# A minibinder against a bacterial polymerase beta nucleotidyltransferase domain-containing protein

Target sequence: MNDAAIREYHARRDRELRQEREALRLEVLESAREAIRRSAPLFPAIRAVYLFGSLLKPERFRPDSDVDVAIDCDDIEVETPFCRKLEEALERDVDLRPRIGAVARAVEQGGELCHEREIPGP

Starting minibinder sequence: QTAYEKLREEYERRKDSLSPEERAFVERFFALFVSKGYGGIAYPFSNNSDSPDIIEAKFHFRNVLRLIQ

Co-folded model of the target and the binder:
């Protein structure tokens, strides 16, 4: 087997793996948006929910990655049941964190707003 | 070792890297964890005792640990 054939085999396999991971990322991303859209309104104390991290970065999401979620919330007691609801919908771990400190900076640099509580108008 | 003692140990190791706002938030979660009665559960958790209460405690424990990390 010559060296050129070996390199081409590995190059093709690498492209296929990148494509598979990117397809997974996009699938999980759409599922996460949907899960947040359906679940967050069930918790009135939630003011806003953001996605961030590797899920939003092309080719950075791996099959064993958590979904990173940032939350603005009036009542910390809702965070755990909300996280559980998201994990059930996504069938994978969710790393739900308050949008403060380092998380707030990460959201500012590359987050996506997925839910914002509607404030009743005047 | 209790679940609370394990979480407190991890927090003391990381505390100086957290902002005052982050520390206040973690302390609120400690209070919540204790108020639900999970803080006295032995750590590491038994794998042979997956009652609904233990499952709930494991979930809360993991979530608090993530706030610290």
């Amino acid at each position: 087997m010559n060296d050129a054939a070996i390199r081409e085999y590995h190059a093709r396999r690498d492209r296929e793996l990148r494509q598979e991971r990117e397809a997974l990322r996009l699938e999980v991303l759409e599922s996460a948006r949907e899960a947040i859209r359906r679940s967050a309104p069930l918790f009135p104390a939630i003011r806003a929910v953001y996605l961030f991290g590797s899920l939003l970065k092309p080719e950075r999401f791996r099959p064993d990655s958590d979904v990173d979620v940032a939350i603005d919330c009036d009542d910390i007691e809702v965070e755990t049941p909300f996280c559980r609801k998201l994990e059930e919908a996504l069938e994978r771990d969710v790393d739900l964190r308050p949008r403060i400190g380092a998380v707030a900076r990460a959201v500012e640099q590359g987050g996506e707003l997925c839910h914002e509580r509607e404030i009743p108008g005047p | 070792q209790t679940a609370y003692e394990k979480l407190r140990e991890e927090y003391e190791r990381r505390k100086d890297s957290l902002s005052p706002e982050e520390r206040a938030f973690v302390e609120r979660f400690f209070a919540l964890f204790v108020s639900k009665g999970y803080g006295g559960i032995a750590y590491p958790f038994s794998n042979n005792s997956d009652s609904p209460d233990i499952i709930e405690a494991k979930f809360h424990f993991r979530n608090v640990l993530r706030l610290i990390q």

The site on this nucleotidyltransferase domain-containing protein comprises a helical face (Ile76, Glu77, Glu79, Thr80, Cys83), a strand (Asp95 to Pro98) and the following loop (Arg99 to Gly101). The 69-residue binder meets it with helices 2 and 3. All structures and binding effects described here are model predictions, and experiments might show otherwise.

Every change is in the binder, and each design is made from and compared with the current lead, initially the starting sequence. Residues named below with numbers above 69 belong to the target, and the rest to the binder.

## Helix 2 and the surface around target Ile76

F25Y, in helix 2, is computed to be favorable and becomes the current lead. Phe25 rests against target Ile76, Pro98 and Ile100. Tyrosine keeps those contacts while also touching and hydrogen bonding to Glu79. Its hydroxyl plausibly suits a spot where a hydrophobic patch borders a carboxylate.

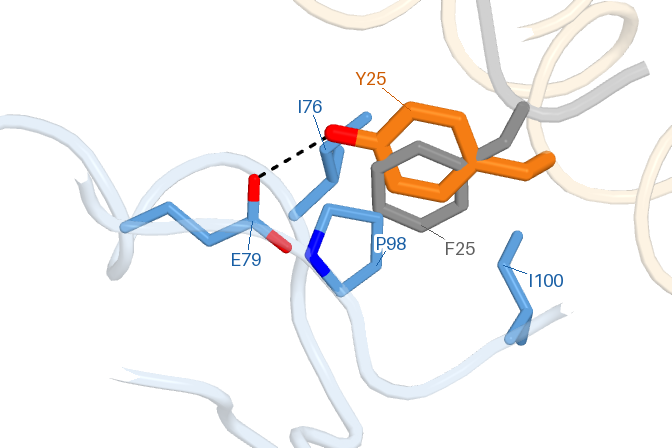
F25Y with target Ile76, Glu79, Pro98 and Ile100, showing the old side chain in gray, the new one in orange and target residues in blue. Here and below, any dashes link polar atoms that lie close in one sampled model; the text follows the consensus of the predictions, so the two can differ.

The helix 2 combination E21Q, Y25F and F29M is strongly disfavored by the calculation. No reliable binding arrangement emerges. Position 25 gives up the hydroxyl that bonds to target Glu79, whereas Glu21 and Phe29 only graze Ile100 and Ile76 in the lead. The starting binder also has Phe25, so that reversion alone is unlikely to explain the result.

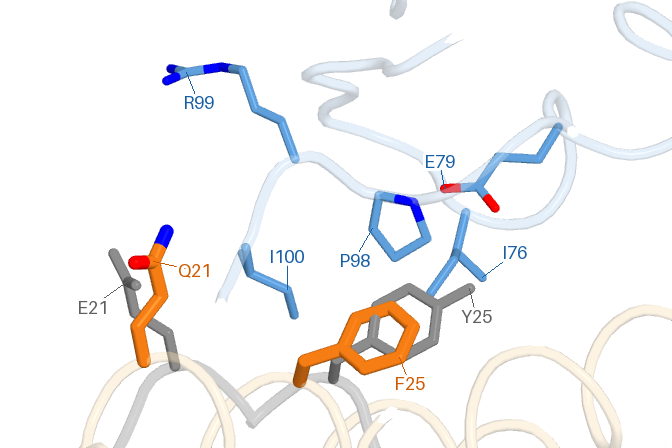
Y25F and E21Q with target Ile76, Glu79, Pro98, Arg99 and Ile100.

L32V, further along helix 2, comes out ahead in the prediction and is carried forward. Leu32 touches target Glu77, while valine reaches both Glu77 and Ile76. Binder Phe29 also settles against Ile76, and Lys36 against Glu77. The shorter side chain may let the helices fit together more closely.

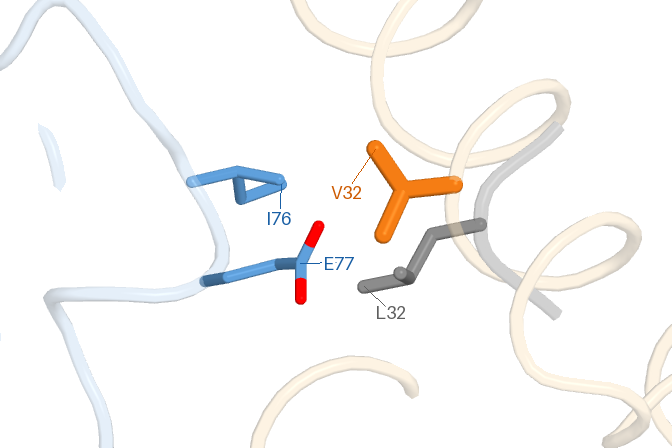
L32V with target Ile76 and Glu77.

Pairing E21I in helix 2 with F59Y in helix 3 is predicted to diminish binding sharply. Ile21 meets target Ile100 just as glutamate does. Phe59 nestles among Glu79, Thr80, Cys83 and Leu96, but tyrosine trades that packing for a hydrogen bond to the Leu96 backbone. Binder Asn63 loses its own bond to that backbone, and His60 its bond to Thr80. The hydroxyl may unseat the ring, though the two changes are not separated.

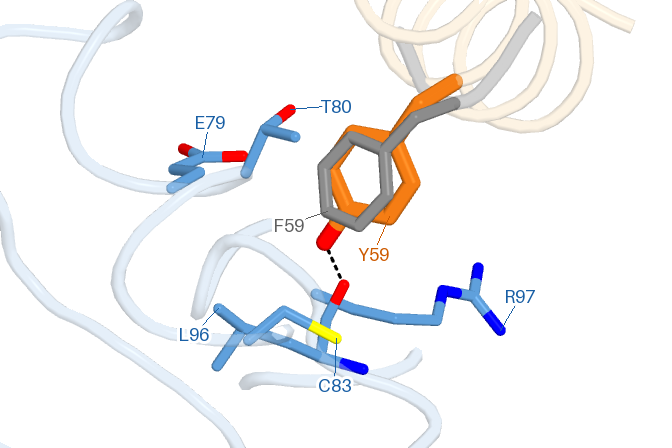
F59Y with target Glu79, Thr80, Cys83, Leu96 and Arg97.

The calculation favors A24K in helix 2 together with G39T in a loop, and both enter the current lead. Neither position touches the target consistently, before or after. Elsewhere, binder Arg28 gains a hydrogen bond to the target Asp74 backbone, and Tyr25 recovers packing against Glu79 that lapsed with L32V. Any benefit is probably indirect and cannot be assigned to either change.

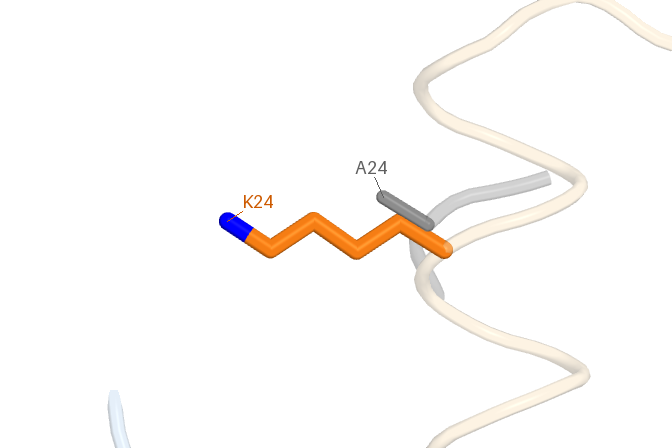
A24K, with no target residue near enough to be drawn.

## Side chains facing the target helix

F59L, in helix 3, comes out far behind in the prediction. Of the target residues surrounding Phe59 (Glu79, Thr80, Cys83 and Leu96), leucine retains only Thr80. Hydrophobicity alone therefore seems insufficient, and the broad, flat ring appears necessary to span the target's helix and strand.

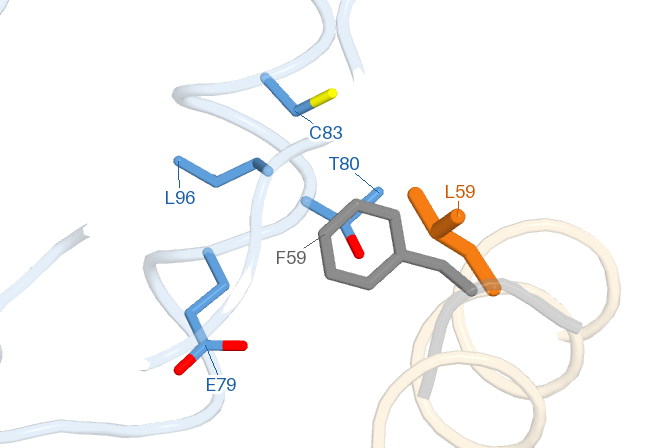
F59L with target Glu79, Thr80, Cys83 and Leu96.

In helix 2, F29Y is computed to be highly unfavorable. Phe29 only brushes target Ile76, whereas tyrosine packs against Ile76 and Glu79 and hydrogen bonds to the latter. However, binder Tyr25 loses both its bond and its packing with Glu79, and His60 leaves Ile76. The two tyrosines seem to compete for the same carboxylate, so the new bond displaces an existing one.

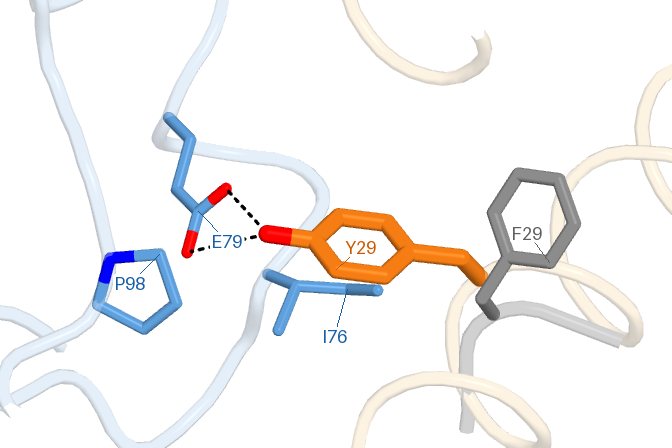
F29Y with target Ile76, Glu79 and Pro98.

## Charged and aromatic positions across both helices

K36N in helix 2, with R62E and R66E in helix 3, is predicted to diminish binding greatly. The binder can no longer be placed with confidence. In the lead, Lys36 forms a salt bridge with target Glu77, and both arginines pair with Asp95. The design removes these positive charges and puts acids where they would face Asp95. Repulsion is a likely contributor, although no change is isolated.

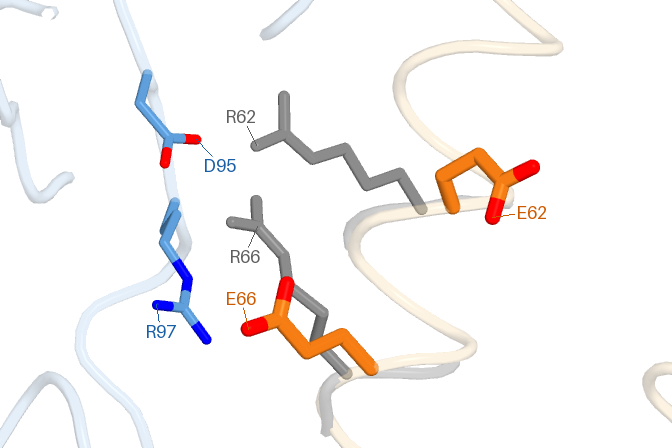
R66E and R62E with target Asp95 and Arg97, with the variant superimposed on the earlier design's pose.

V32F in helix 2 plus F59L in helix 3 is disfavored by the calculation. Phe32 contacts target Ile76 and Glu77 as valine does, while Leu59 keeps only Cys83 from the ring's surroundings. Binder His60 gains a hydrogen bond to Glu79, but Lys36 loses its salt bridge to Glu77. The setback is milder than with F59L alone, so Phe32 is not clearly harmful.

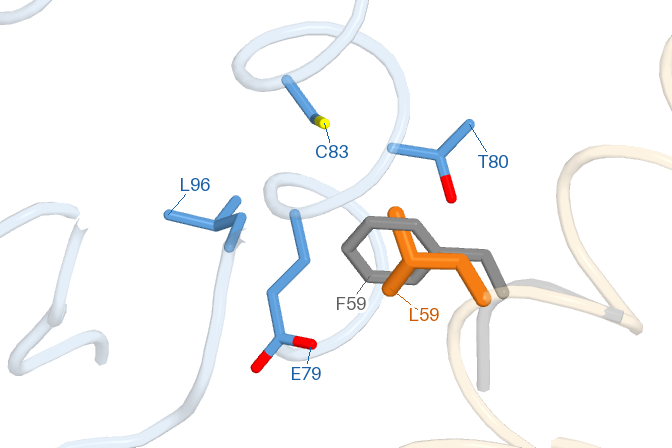
F59L with target Glu79, Thr80, Cys83 and Leu96.

A design combining E21N and Y25M in helix 2 with R66K in helix 3 falls far behind in the prediction. No dependable pose is found. Methionine lacks the ring and hydroxyl that Tyr25 presents to the target, and asparagine shortens the side chain beside Ile100. Lysine keeps its charge but lacks the guanidinium with which Arg66 pairs with Asp95. Any of these losses could contribute.

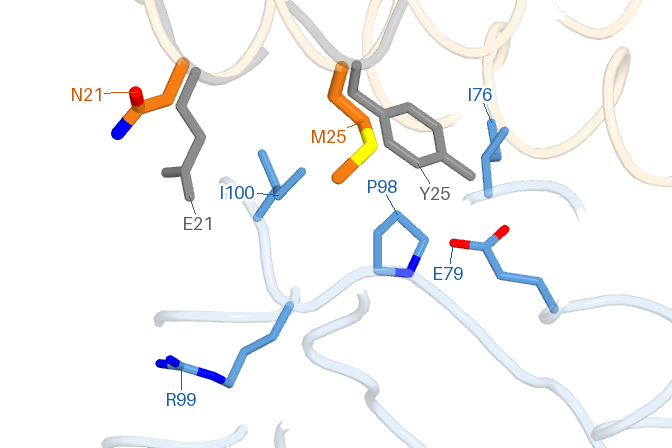
Y25M and E21N with target Ile76, Glu79, Pro98, Arg99 and Ile100, with the variant overlaid on the earlier design's pose.

K36H, in helix 2, is heavily disfavored by the calculation. Histidine touches and hydrogen bonds to target Glu77, but the lysine's salt bridge is gone. Binder Arg28 also releases the Asp74 backbone, and Asn63 leaves Pro98. A short, mostly neutral ring is apparently a poor substitute for a long cation beside this glutamate.

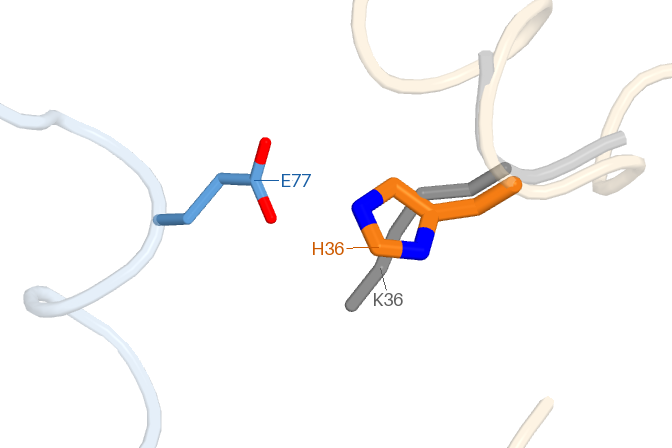
K36H with target Glu77.

## Helix 3 and the flanking contacts of helix 2

F59E with N63D, both in helix 3, is computed to be very unfavorable. The calculation finds no convincing placement for the binder. Glutamate brings a charge to the ring's position near target Glu79. Asn63 lies against Pro98 and hydrogen bonds to the Leu96 backbone, and aspartate lacks its amide donor. Both acids seem ill suited here, but their effects cannot be told apart.

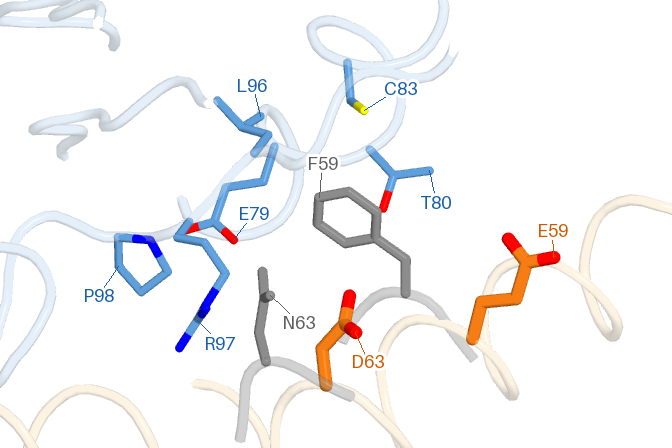
F59E and N63D with target Glu79, Thr80, Cys83, Leu96, Arg97 and Pro98.

The adjacent helix 3 changes H60F and F61Y are predicted to diminish binding substantially. His60 lies against target Ile76 and Glu79, whereas phenylalanine contacts Thr80 instead. Position 61 has no lasting target contact with either ring. Binder Val32 loses Ile76 as Phe29 gains it, suggesting a rearranged interface to which either change could contribute.

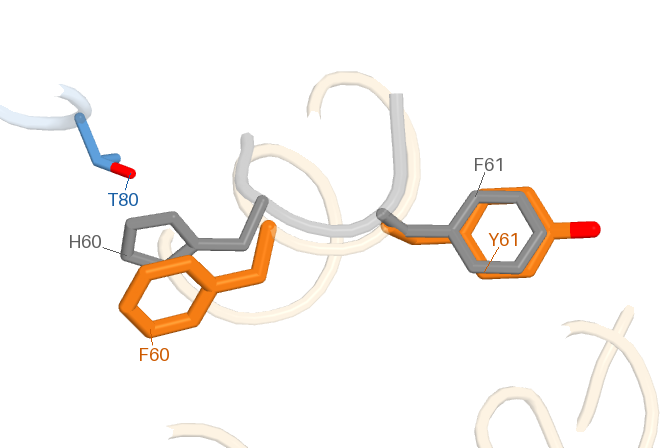
H60F and F61Y with target Thr80, with the old binder superimposed on the new pose.

E21Q and R28N, both in helix 2, leave predicted binding essentially unchanged, and neither is kept. Gln21 preserves the contact with target Ile100. Asn28 gives up the arginine's hydrogen bond to the Asp74 backbone and makes no stable contact in its place. That bond and the charge at position 21 both appear dispensable.

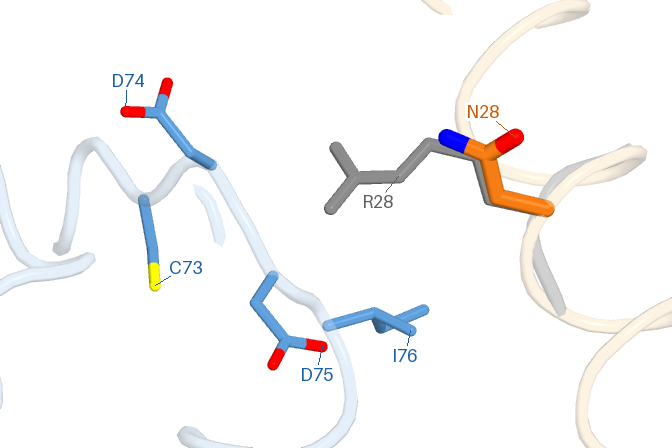
R28N with target Cys73, Asp74, Asp75 and Ile76.

E22Q in helix 2, with E56Q and F59V in helix 3, comes out far behind in the prediction. The binder's position becomes uncertain. In the lead, Glu22 touches target Ile100, and Glu56 touches Thr80 while lying near the like-charged Glu77. Neutralizing Glu56 should ease that repulsion, but valine is much smaller than Phe59. Loss of the ring is a plausible cause, consistent with F59L.

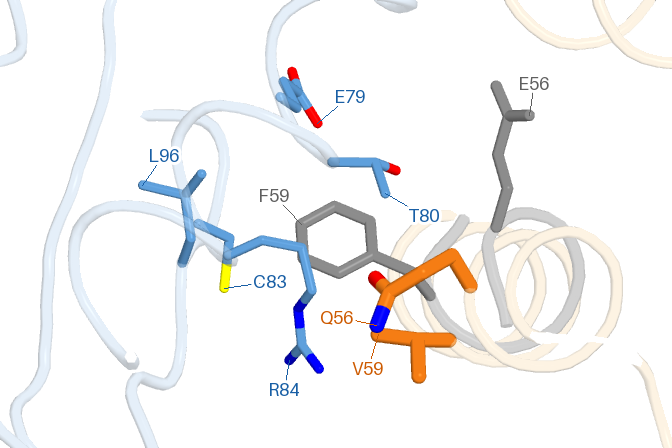
F59V and E56Q with target Glu79, Thr80, Cys83, Arg84 and Leu96.

L67F, near the end of helix 3, is computed to be markedly unfavorable. Leucine touches target Ile100, and phenylalanine adds Pro98. Binder Phe59 picks up Arg84 and Glu87, and Glu22 reaches Gly101, while Val32 loses Ile76 and Arg28 loses Asp74. The bulkier side chain may shift the whole binder, so that added contacts come with a poorer fit.

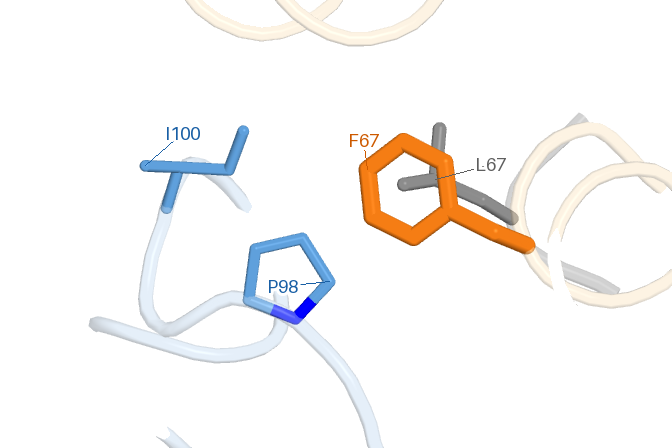
L67F with target Pro98 and Ile100, with the old binder overlaid on the new pose.

The calculation strongly disfavors R28Q in helix 2 combined with F59V in helix 3. Gln28 only skims target Asp74 and Ile76, without the arginine's backbone bond, and Val59 holds no consistent target contact. Binder Arg62 loses its salt bridge to Asp95, and Asn63 its bond to Leu96. Since the design containing R28N is tolerated, the missing ring is the likelier cause.

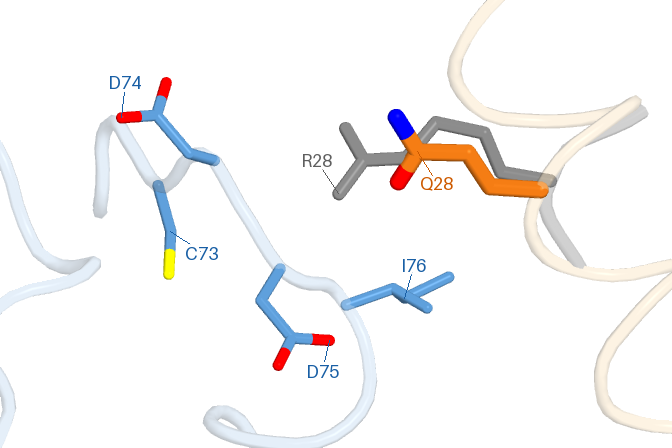
R28Q with target Cys73, Asp74, Asp75 and Ile76.

## The periphery of the interface

The loop changes N48L and D50G, with I55A in helix 3, come out about level in the prediction and are not adopted. Neither loop position engages the target steadily, and position 55 only grazes Arg84 as either residue. Binder Glu56 no longer sits close to Glu77, without evident benefit.

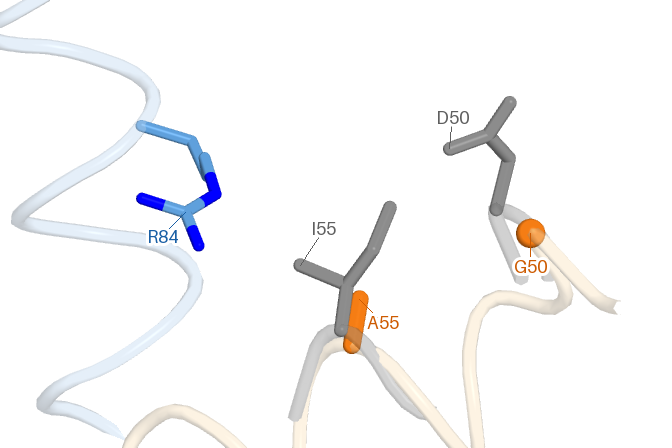
I55A and D50G with target Arg84.

L7I in helix 1, with I55A and K58R in helix 3, is predicted to boost binding and becomes the current lead. None of the new side chains contacts the target consistently, and the faint contact between position 55 and Arg84 fades. Binder Tyr25 loses its packing against Glu79 but keeps the hydrogen bond, while Arg28 loses its bond to Asp74. The contacts do not explain the gain.

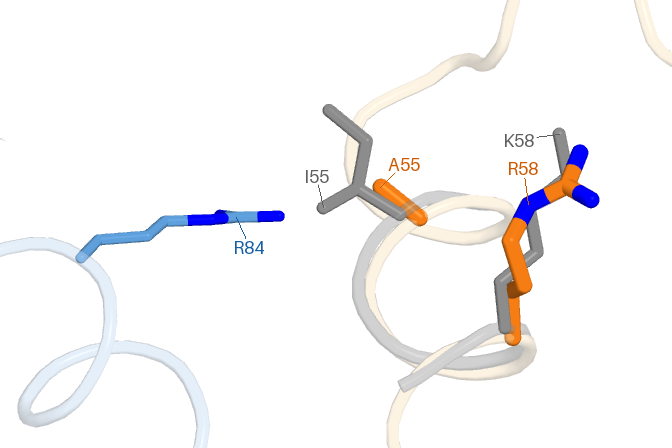
I55A and K58R with target Arg84.

## The complete interface

That design is the best overall, coming out far ahead of the starting binder in the prediction, with a confidently modelled interface. It carries L7I, A24K, F25Y, L32V, G39T, I55A and K58R.

Final sequence: QTAYEKIREEYERRKDSLSPEERKYVERFFAVFVSKGYTGIAYPFSNNSDSPDIAEARFHFRNVLRLIQ

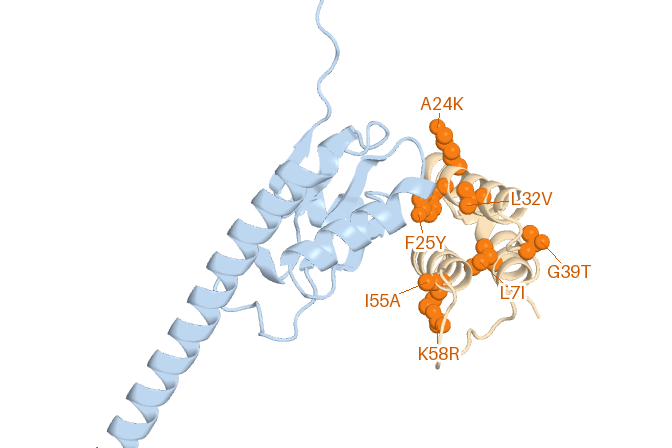
The whole final complex, with the target in pale blue, the binder in pale orange and side chains that differ from the start as orange spheres.

The predictions favor two aromatic anchors on the binder. Tyr25 covers target Ile76, Pro98 and Ile100 and hydrogen bonds to Glu79. Phe59 sits among Glu79, Thr80, Cys83 and Leu96, and every design replacing it falls behind. Around these, they favor valine over leucine at position 32, beside Ile76 and Glu77, and leucine over phenylalanine at position 67, beside Ile100.

The favored polar contacts are a long cation at position 36 for target Glu77 and, on evidence from combined changes only, arginines at 62 and 66 for Asp95, an amide at 63 for the Leu96 backbone, and histidine at 60 beside Ile76. Positions 21 and 28 appear more tolerant. The predictions argue against a competing tyrosine at 29, extra bulk at 67, smaller or more polar side chains at 59, and acids facing the target's Asp95 and Leu96.